# Antibody loops against a Streptomyces ferredoxin

The target was ferredoxin from Streptomyces: MSGRPDADRDTSAAAPESGAGTQTWRVRVDATACMGTGICAGVAPGRFRVRDGVSHPTDEFVPPTQQVVDAAESCPLEAISVTHRDTGARIAPEE

The starting antibody Fv, numbered sequentially along each chain, was: VH: QVQLVQSGAEVKKPGASVKVSCKASGYIFALDLMHWVRQAPGQGLEWMGYILPHKSKTKYNEKFKGKATMTSDTSASTAYMELSSLRSDDTAVYYCARLDTESNAMLYWGQGTTVTVSS VL: DIVMTQSPSTLSASVGDRVTITCKASQSIDDYLAWYQQKPGKAPKLLISDASSLDSGVPSRFSGSGSGTEFTLTISSLQPDDFATYFCQQKYDASRTFGQGTKLEIK

Here is the predicted structure of the unmutated complex.
């Protein structure tokens, strides 16, 4: 799934300004599968916060970040998904 | 109530190894991280790493890679941290700790295990 | 790693004093900071999470403030029970770095 460019950057001047980090990842938590174990926030602090028994990503769109992959791979219910913003291709968890 | 009870003090000679245990109760041991924290005499606290028992997944502070090995026994609700090739500067108190889910801070601590390495 | 620097290293004060301890992060950590109290021979005790949220049962004379790179722990009226060492800890990334500690000595 492709998302919008970073809203704080002006890309209207010329070609998009996405550099080597043109890859942007989309982080999602399936609230219906989430049990609020806190593993995600423990593994990737600053990237997830647990409130009312549900994990929430701090930012939906992030640069490539290993801790977010680690959180998705560590979730026992596979409630976290990480995909390429532009293509929707799955990054984590691995099958 | 969450409780973390650690094994007793150890006195070791240089070159030996030691395995500290942390027995957990009051939560689902397999589905939460167990952190280890070191405190050398008169010094501050140093995060050493964690283990997630259900996947046997570990993460180590680079300083302790090769020195510490974290394992767990889910059937005994017990985490272990083994220190190898002990030196005198491994003398410290070693704590296990568990995060509180919503605050994401170390609310639950074991009582600490003193490891003394002397010739 | 995110470096956490506390000041002062040692602080002497009298019962009833207002005491402030500072913690500085090497990069912005938003409000992802915790404060702990440790008495000799005991495990650390959580005081404050998320920079300013008092943990259950912590006396209201303790307060925390700050965001970004600079944080403070304040004890509004020092009690004898507050003699301890205080540590900040960032919880912004997985390294969960502690400050070096501030020893609070009662005159």
């Amino acid at each position: 799934m492709s998302g919008r460019p970073d809203a704080d950057r002006d890309t209207s001047a010329a070609a998009p300004e996405s550099g080597a980090g043109t890859q942007t990842w989309r982080v999602r938590v399936d609230a219906t599968a989430c049990m609020g174990t806190g593993i995600c926030a423990g593994v990737a602090p600053g990237r997830f916060r647990v409130r009312d028994g549900v994990s929430h990503p701090t930012d939906e769109f992030v640069p490539p970040t290993q801790q977010v992959v680690d959180a998705a791979e560590s979730c026992p219910l596979e409630a976290i998904s990480v995909t390429h913003r532009d293509t929707g291709a799955r990054i984590a968890p691995e099958e | 109530q969450v409780q973390l009870v650690q094994s007793g003090a150890e006195v070791k000679k240089p070159g030996a190894s030691v395995k500290v245990s942390c027995k957990a109760s009051g939560y689902i041991f397999a589905l939460d991280l167990m952190h280890w924290v070191r405190q050398a005499p008169g010094q501050g606290l140093e995060w050493m790493g964690y283990i997630l028992p259900h996947k046997s997944k570990t993460k180590y502070n680079e300083k302790f890679k090769g020195k510490a090995t974290m394992t767990s026994d889910t059937s005994a609700s017990t985490a272990y941290m083994e220190l190898s090739s002990l030196r005198s500067d491994d003398t410290a108190v070693y704590y296990c700790a568990r995060l509180d889910t919503e605050s994401n801070a170390m609310l639950y601590w074991g009582q600490g295990t003193t490891v003394t390495v002397s010739s | 790693d995110i470096v956490m620097t506390q000041s002062p290293s040692t602080l002497s004060a009298s019962v009833g004093d207002r005491v402030t301890i500072t913690c500085k992060a090497s990069q912005s950590i938003d409000d992802y900071l915790a404060w702990y109290q440790q008495k000799p021979g005991k495990a650390p005790k959580l005081l404050i999470s998320d920079a300013s949220s008092l943990d259950s049962g912590v006396p209201s004379r303790f307060s925390g403030s700050g965001s970004g790179t600079e944080f403070t722990l304040t004890i509004s009226s020092l009690q004898p029970d507050d003699f301890a060492t205080y540590f900040c800890q960032q919880k912004y990334d997985a390294s969960r770095t502690f400050g070096q500690g501030t020893k609070l000595e009662i005159k």

Nothing here rests on binding measurements; every structure and outcome is a prediction.

## The heavy chain along target G36 to V43

The first mutant, heavy L33I + T101Q, underperformed the starting design in silico. Heavy L33 had rested against G42 and V43 in a target helix, whereas isoleucine kept only G42. In CDR-H3, glutamine gave up threonine's contact with target V50, lay against target T37 and G38, and hydrogen-bonded to the backbone of G36 and T37. Neighbouring heavy E102 picked up target V50 and R51. These gains were not enough, and either substitution could have been responsible.

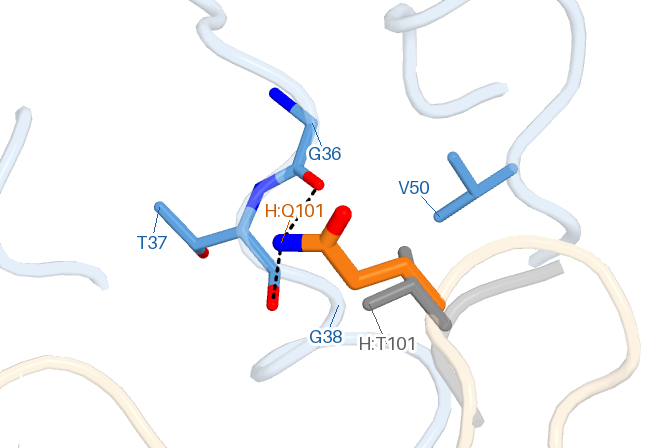
Heavy T101Q near target G36, T37, G38 and V50, with the old side chain gray, the new one orange and target residues blue. Each close-up shows one of several predicted models, with close polar atoms joined by dashes; the text follows the consensus of the predictions, so the two can differ.

Heavy N104G was predicted to diminish binding relative to the running best, still the starting design. The asparagine had both touched target A41 and hydrogen-bonded to its backbone, while glycine made no lasting contact. An amide pairs well with exposed backbone, so removing it probably cost an anchor on the helix.

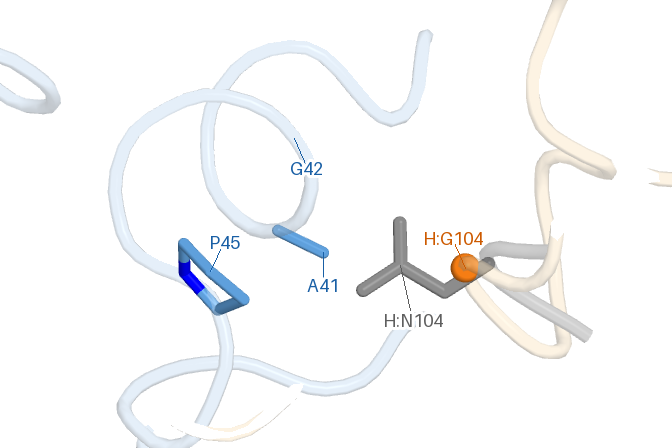
Heavy N104G beside target A41, G42 and P45.

## CDR-L3 beside target P45 and Q67

Light D93S left the modelled interface about as good as before. Aspartate and serine alike only grazed target P45 and Q67, suggesting that the negative charge contributed little here.

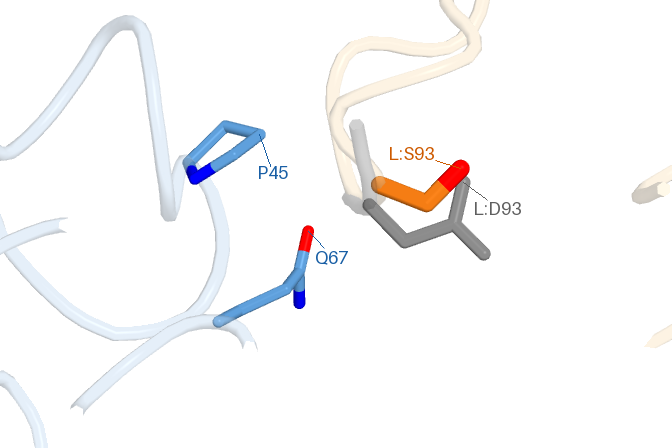
Light D93S with target P45 and Q67.

Light D93N + A94Y was roughly level with the running best by the score. The asparagine stayed peripheral. Tyrosine preserved the hydrogen bond from its own backbone to target Q67 and added packing against that residue, while heavy K59 gained a salt bridge to target D70. The extra contacts brought no clear benefit, and neither substitution was kept.

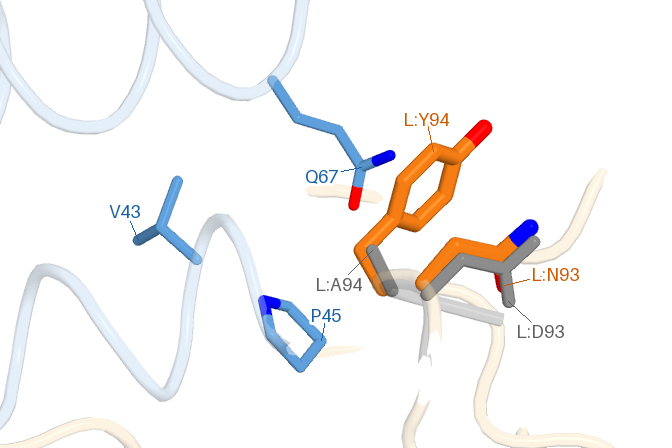
Light D93N + A94Y near target V43, P45 and Q67.

## The heavy-chain loops and CDR-L1

With heavy L99Y, the modelled interface deteriorated sharply. The leucine had only brushed target G42, yet the tyrosine mutant could not be placed reliably on the target. A bulky ring may not fit at the base of CDR-H3, although the contacts alone did not explain the loss.

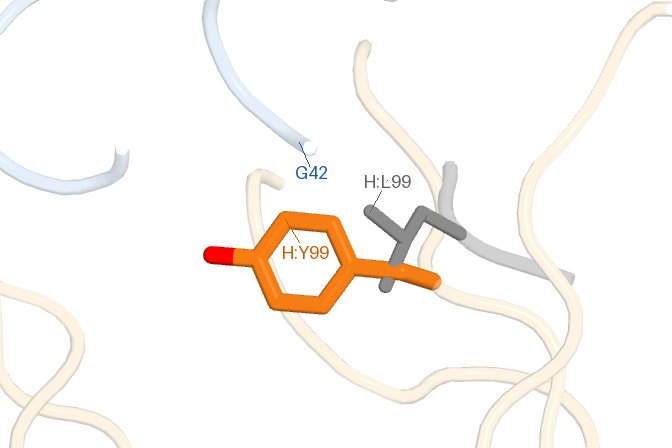
Heavy L99Y next to target G42.

Heavy H54G + N104T was far inferior by the score. Heavy H54 had leaned on target P76, and heavy N104 had held the backbone of target A41. The mutant gave no trustworthy binding geometry, so its contacts were unknown. Removing the histidine ring and swapping the amide for a shorter, branched side chain were both plausible causes.

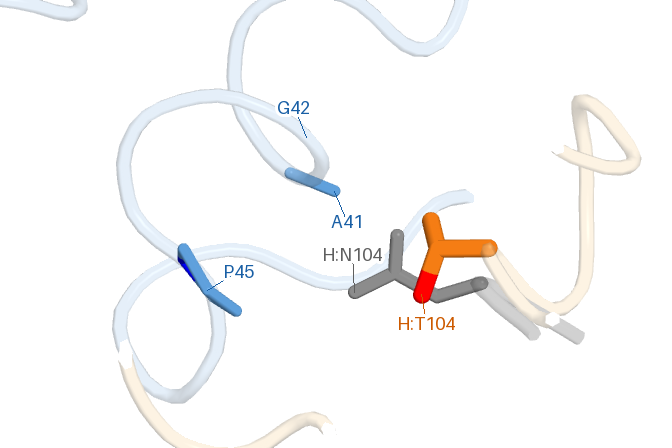
Heavy N104T with target A41, G42 and P45.

Heavy Y50S + light D31W was expected to hurt binding severely. Heavy Y50 had made only glancing contact with target V43, while light D31 had formed a salt bridge with target R49. The new complex was too uncertain to interpret. Tryptophan cannot supply that charge pair, but losing the tyrosine might also have unsettled the antibody's own packing.

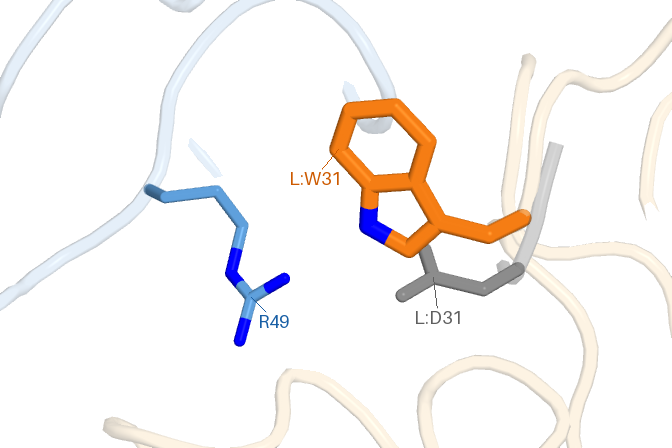
Light D31W beside target R49.

Heavy L31D + L52F performed about the same as the running best in silico. Aspartate lost the leucine's contact with target P76 and scarcely reached target I39. Phenylalanine covered target I39 and S74, as heavy L52 had. Elsewhere, heavy L33 gained packing against target I39, and heavy K57 hydrogen-bonded to target S74. Gains and losses may have cancelled, and the pair was not retained.

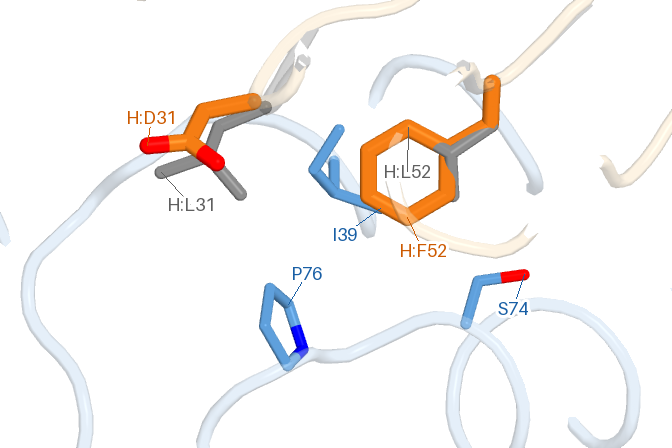
Heavy L31D + L52F near target I39, S74 and P76, with the old binder laid onto the new pose.

The modelled interface deteriorated with heavy N104M + light Y32S. Methionine still touched target A41 but lacked asparagine's hydrogen bond to its backbone. Serine replaced neither the tyrosine's packing against target G46 and R49 nor its hydrogen bond to R49. The losses spread: light D31 let go of target R49, and light R96 lost its hydrogen bond to target A41 and its packing against P45. With both sites disturbed, neither substitution could be singled out.

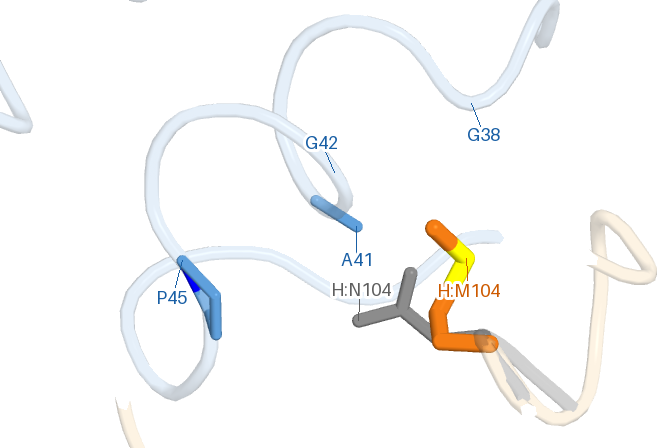
Heavy N104M among target G38, A41, G42 and P45.

Heavy L31F + light D93N was predicted to leave binding essentially unchanged. Phenylalanine sat against target P76 as leucine had, a similar nonpolar pairing, and light N93 remained at the fringe of target P45 and Q67. The starting design stayed the running best.

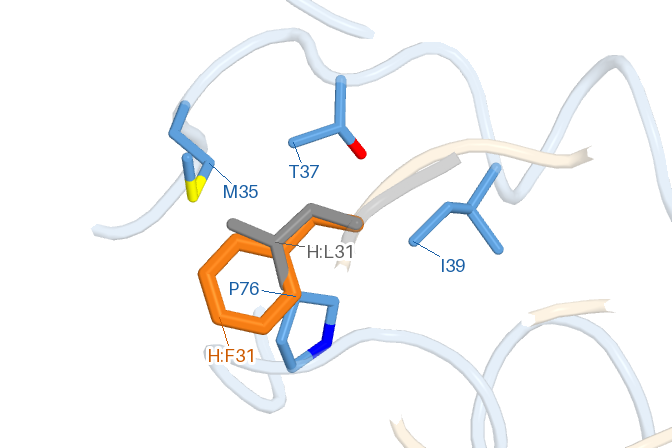
Heavy L31F with target M35, T37, I39 and P76.

Heavy D32H + light D31E outperformed the running best in silico, and both substitutions were carried forward. Where heavy D32 had hardly reached target T37, histidine lay against it and hydrogen-bonded to its backbone, and heavy L31 now touched T37 too. Light E31 preserved the salt bridge to target R49. In exchange, light Y32 lost its hydrogen bond to R49, and packing lapsed between heavy K57 and target D70 and between heavy T101 and target V50. Histidine offers both a flat surface and a hydrogen-bond donor, making it a plausible source of the gain, but it was never tested alone.

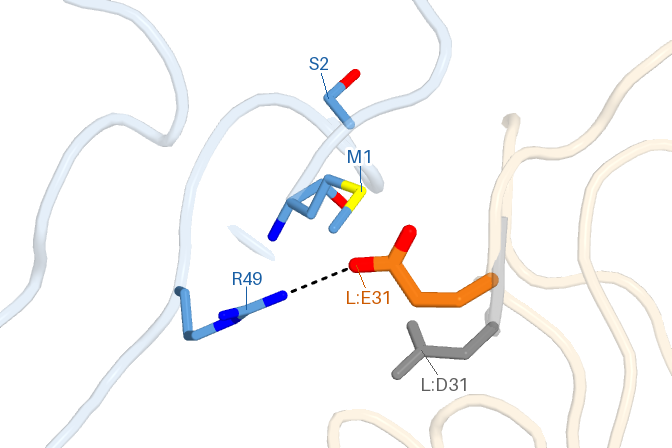
Light D31E with target M1, S2 and R49.

## CDR-L3 around target P45 and G46

Light A94P was expected neither to help nor to hurt appreciably. In the new running best, alanine only skimmed target V43, P45 and Q67. Proline settled against P45 and Q67, but as with tyrosine earlier, more packing here brought no evident advantage, and alanine stayed.

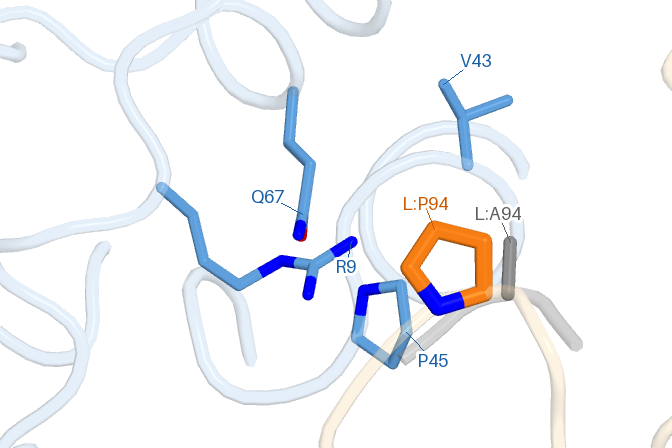
Light A94P near target R9, V43, P45 and Q67.

Light Y92L was predicted to boost binding and joined the running best. Tyrosine had made only marginal contact with target P45 and G46, and leucine was similarly distant from those residues and Q67. Its neighbour, light D93, gained a hydrogen bond to target Q67. The smaller side chain may have let the loop settle differently, since its direct contacts did not account for the gain.

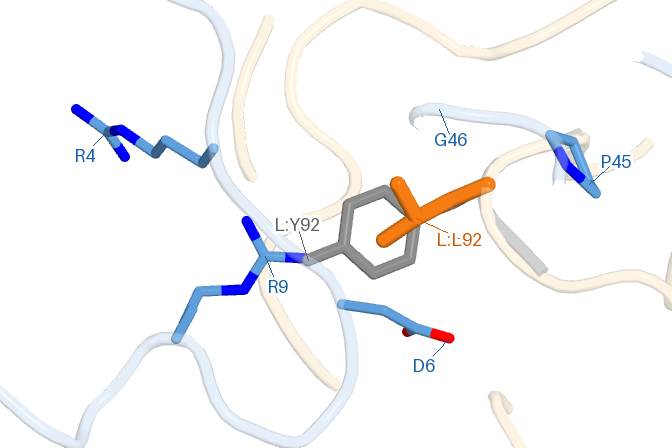
Light Y92L with target R4, D6, R9, P45 and G46.

## CDR-H3 at the target's G36 loop, and CDR-L1 at R49

The modelled interface improved with heavy T101S + light E31D, which became the running best. Heavy T101 had by then only loosely approached target G36, T37, G38 and V50, whereas serine hydrogen-bonded to the backbone of G36 and T37. Light E31 no longer had a stable target contact, and returning to aspartate restored the salt bridge with target R49.

Heavy E102 also gained packing against target V50 and R51 and a hydrogen bond to the backbone of target G53, while escaping a close approach to the like-charged target D52. Light D93 lost its bond to target Q67. Serine, lacking threonine's methyl group, may have presented its hydroxyl more easily, but the restored salt bridge could equally have mattered.

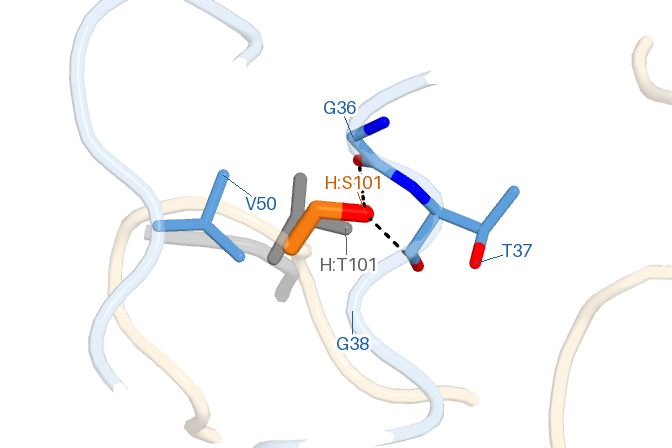
Heavy T101S beside target G36, T37, G38 and V50.

Heavy S101Y underperformed by a wide margin in silico, so serine was retained. Tyrosine lay against target G38 and V50 but forfeited the hydrogen bonds to the backbone of G36 and T37. This glycine-rich loop seemed to suit a small polar group better than a large ring. Glutamine had made the same bonds in an unsuccessful pair, so those bonds alone did not guarantee a gain.

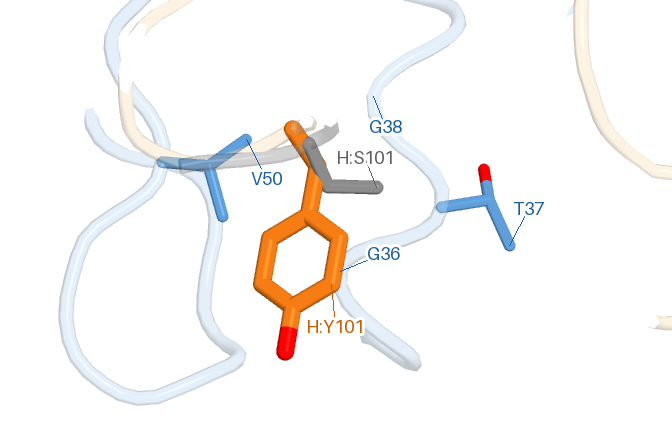
Heavy S101Y beside target G36, T37, G38 and V50.

## The interface as a whole

The best design overall was far superior to the start by the score, with a confidently predicted interface. It carried heavy D32H + heavy T101S + light Y92L: VH: QVQLVQSGAEVKKPGASVKVSCKASGYIFALHLMHWVRQAPGQGLEWMGYILPHKSKTKYNEKFKGKATMTSDTSASTAYMELSSLRSDDTAVYYCARLDSESNAMLYWGQGTTVTVSS VL: DIVMTQSPSTLSASVGDRVTITCKASQSIDDYLAWYQQKPGKAPKLLISDASSLDSGVPSRFSGSGSGTEFTLTISSLQPDDFATYFCQQKLDASRTFGQGTKLEIK

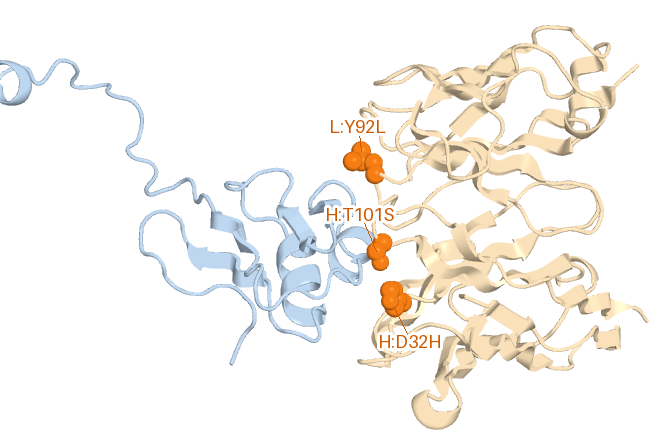
The final complex, with the target pale blue, the binder pale orange and side chains that differ from the start as orange spheres.

The predictions favored a binder that satisfied this target's exposed backbone: histidine at heavy 32 for target T37, a small hydroxyl at heavy 101 for target G36 and T37, and asparagine at heavy 104 for target A41. Single substitutions supported the latter two choices. Heavy E102, never varied, extended this pattern along target R51 to G53.

Around these bonds, the best model placed nonpolar side chains at heavy 31, 33 and 52 against target P76, G42 and V43, and I39 and S74, respectively. Heavy H54 also covered P76, and heavy K55 reached the backbone of target E73. On the light chain, the predictions favored D31 and the aromatic Y32 around target R49, while the untested light D50 paired with target R51. Leucine was preferred to tyrosine at light 92, whereas light 93, light 94 and heavy 31 appeared tolerant.

The clearest things to avoid were tyrosine at heavy 99 or 101 and glycine at heavy 104. Paired substitutions also cautioned against stripping the rings from heavy Y50, heavy H54 or light Y32, or removing the acid at light 31. Extra packing alone was no reliable route to better predicted binding.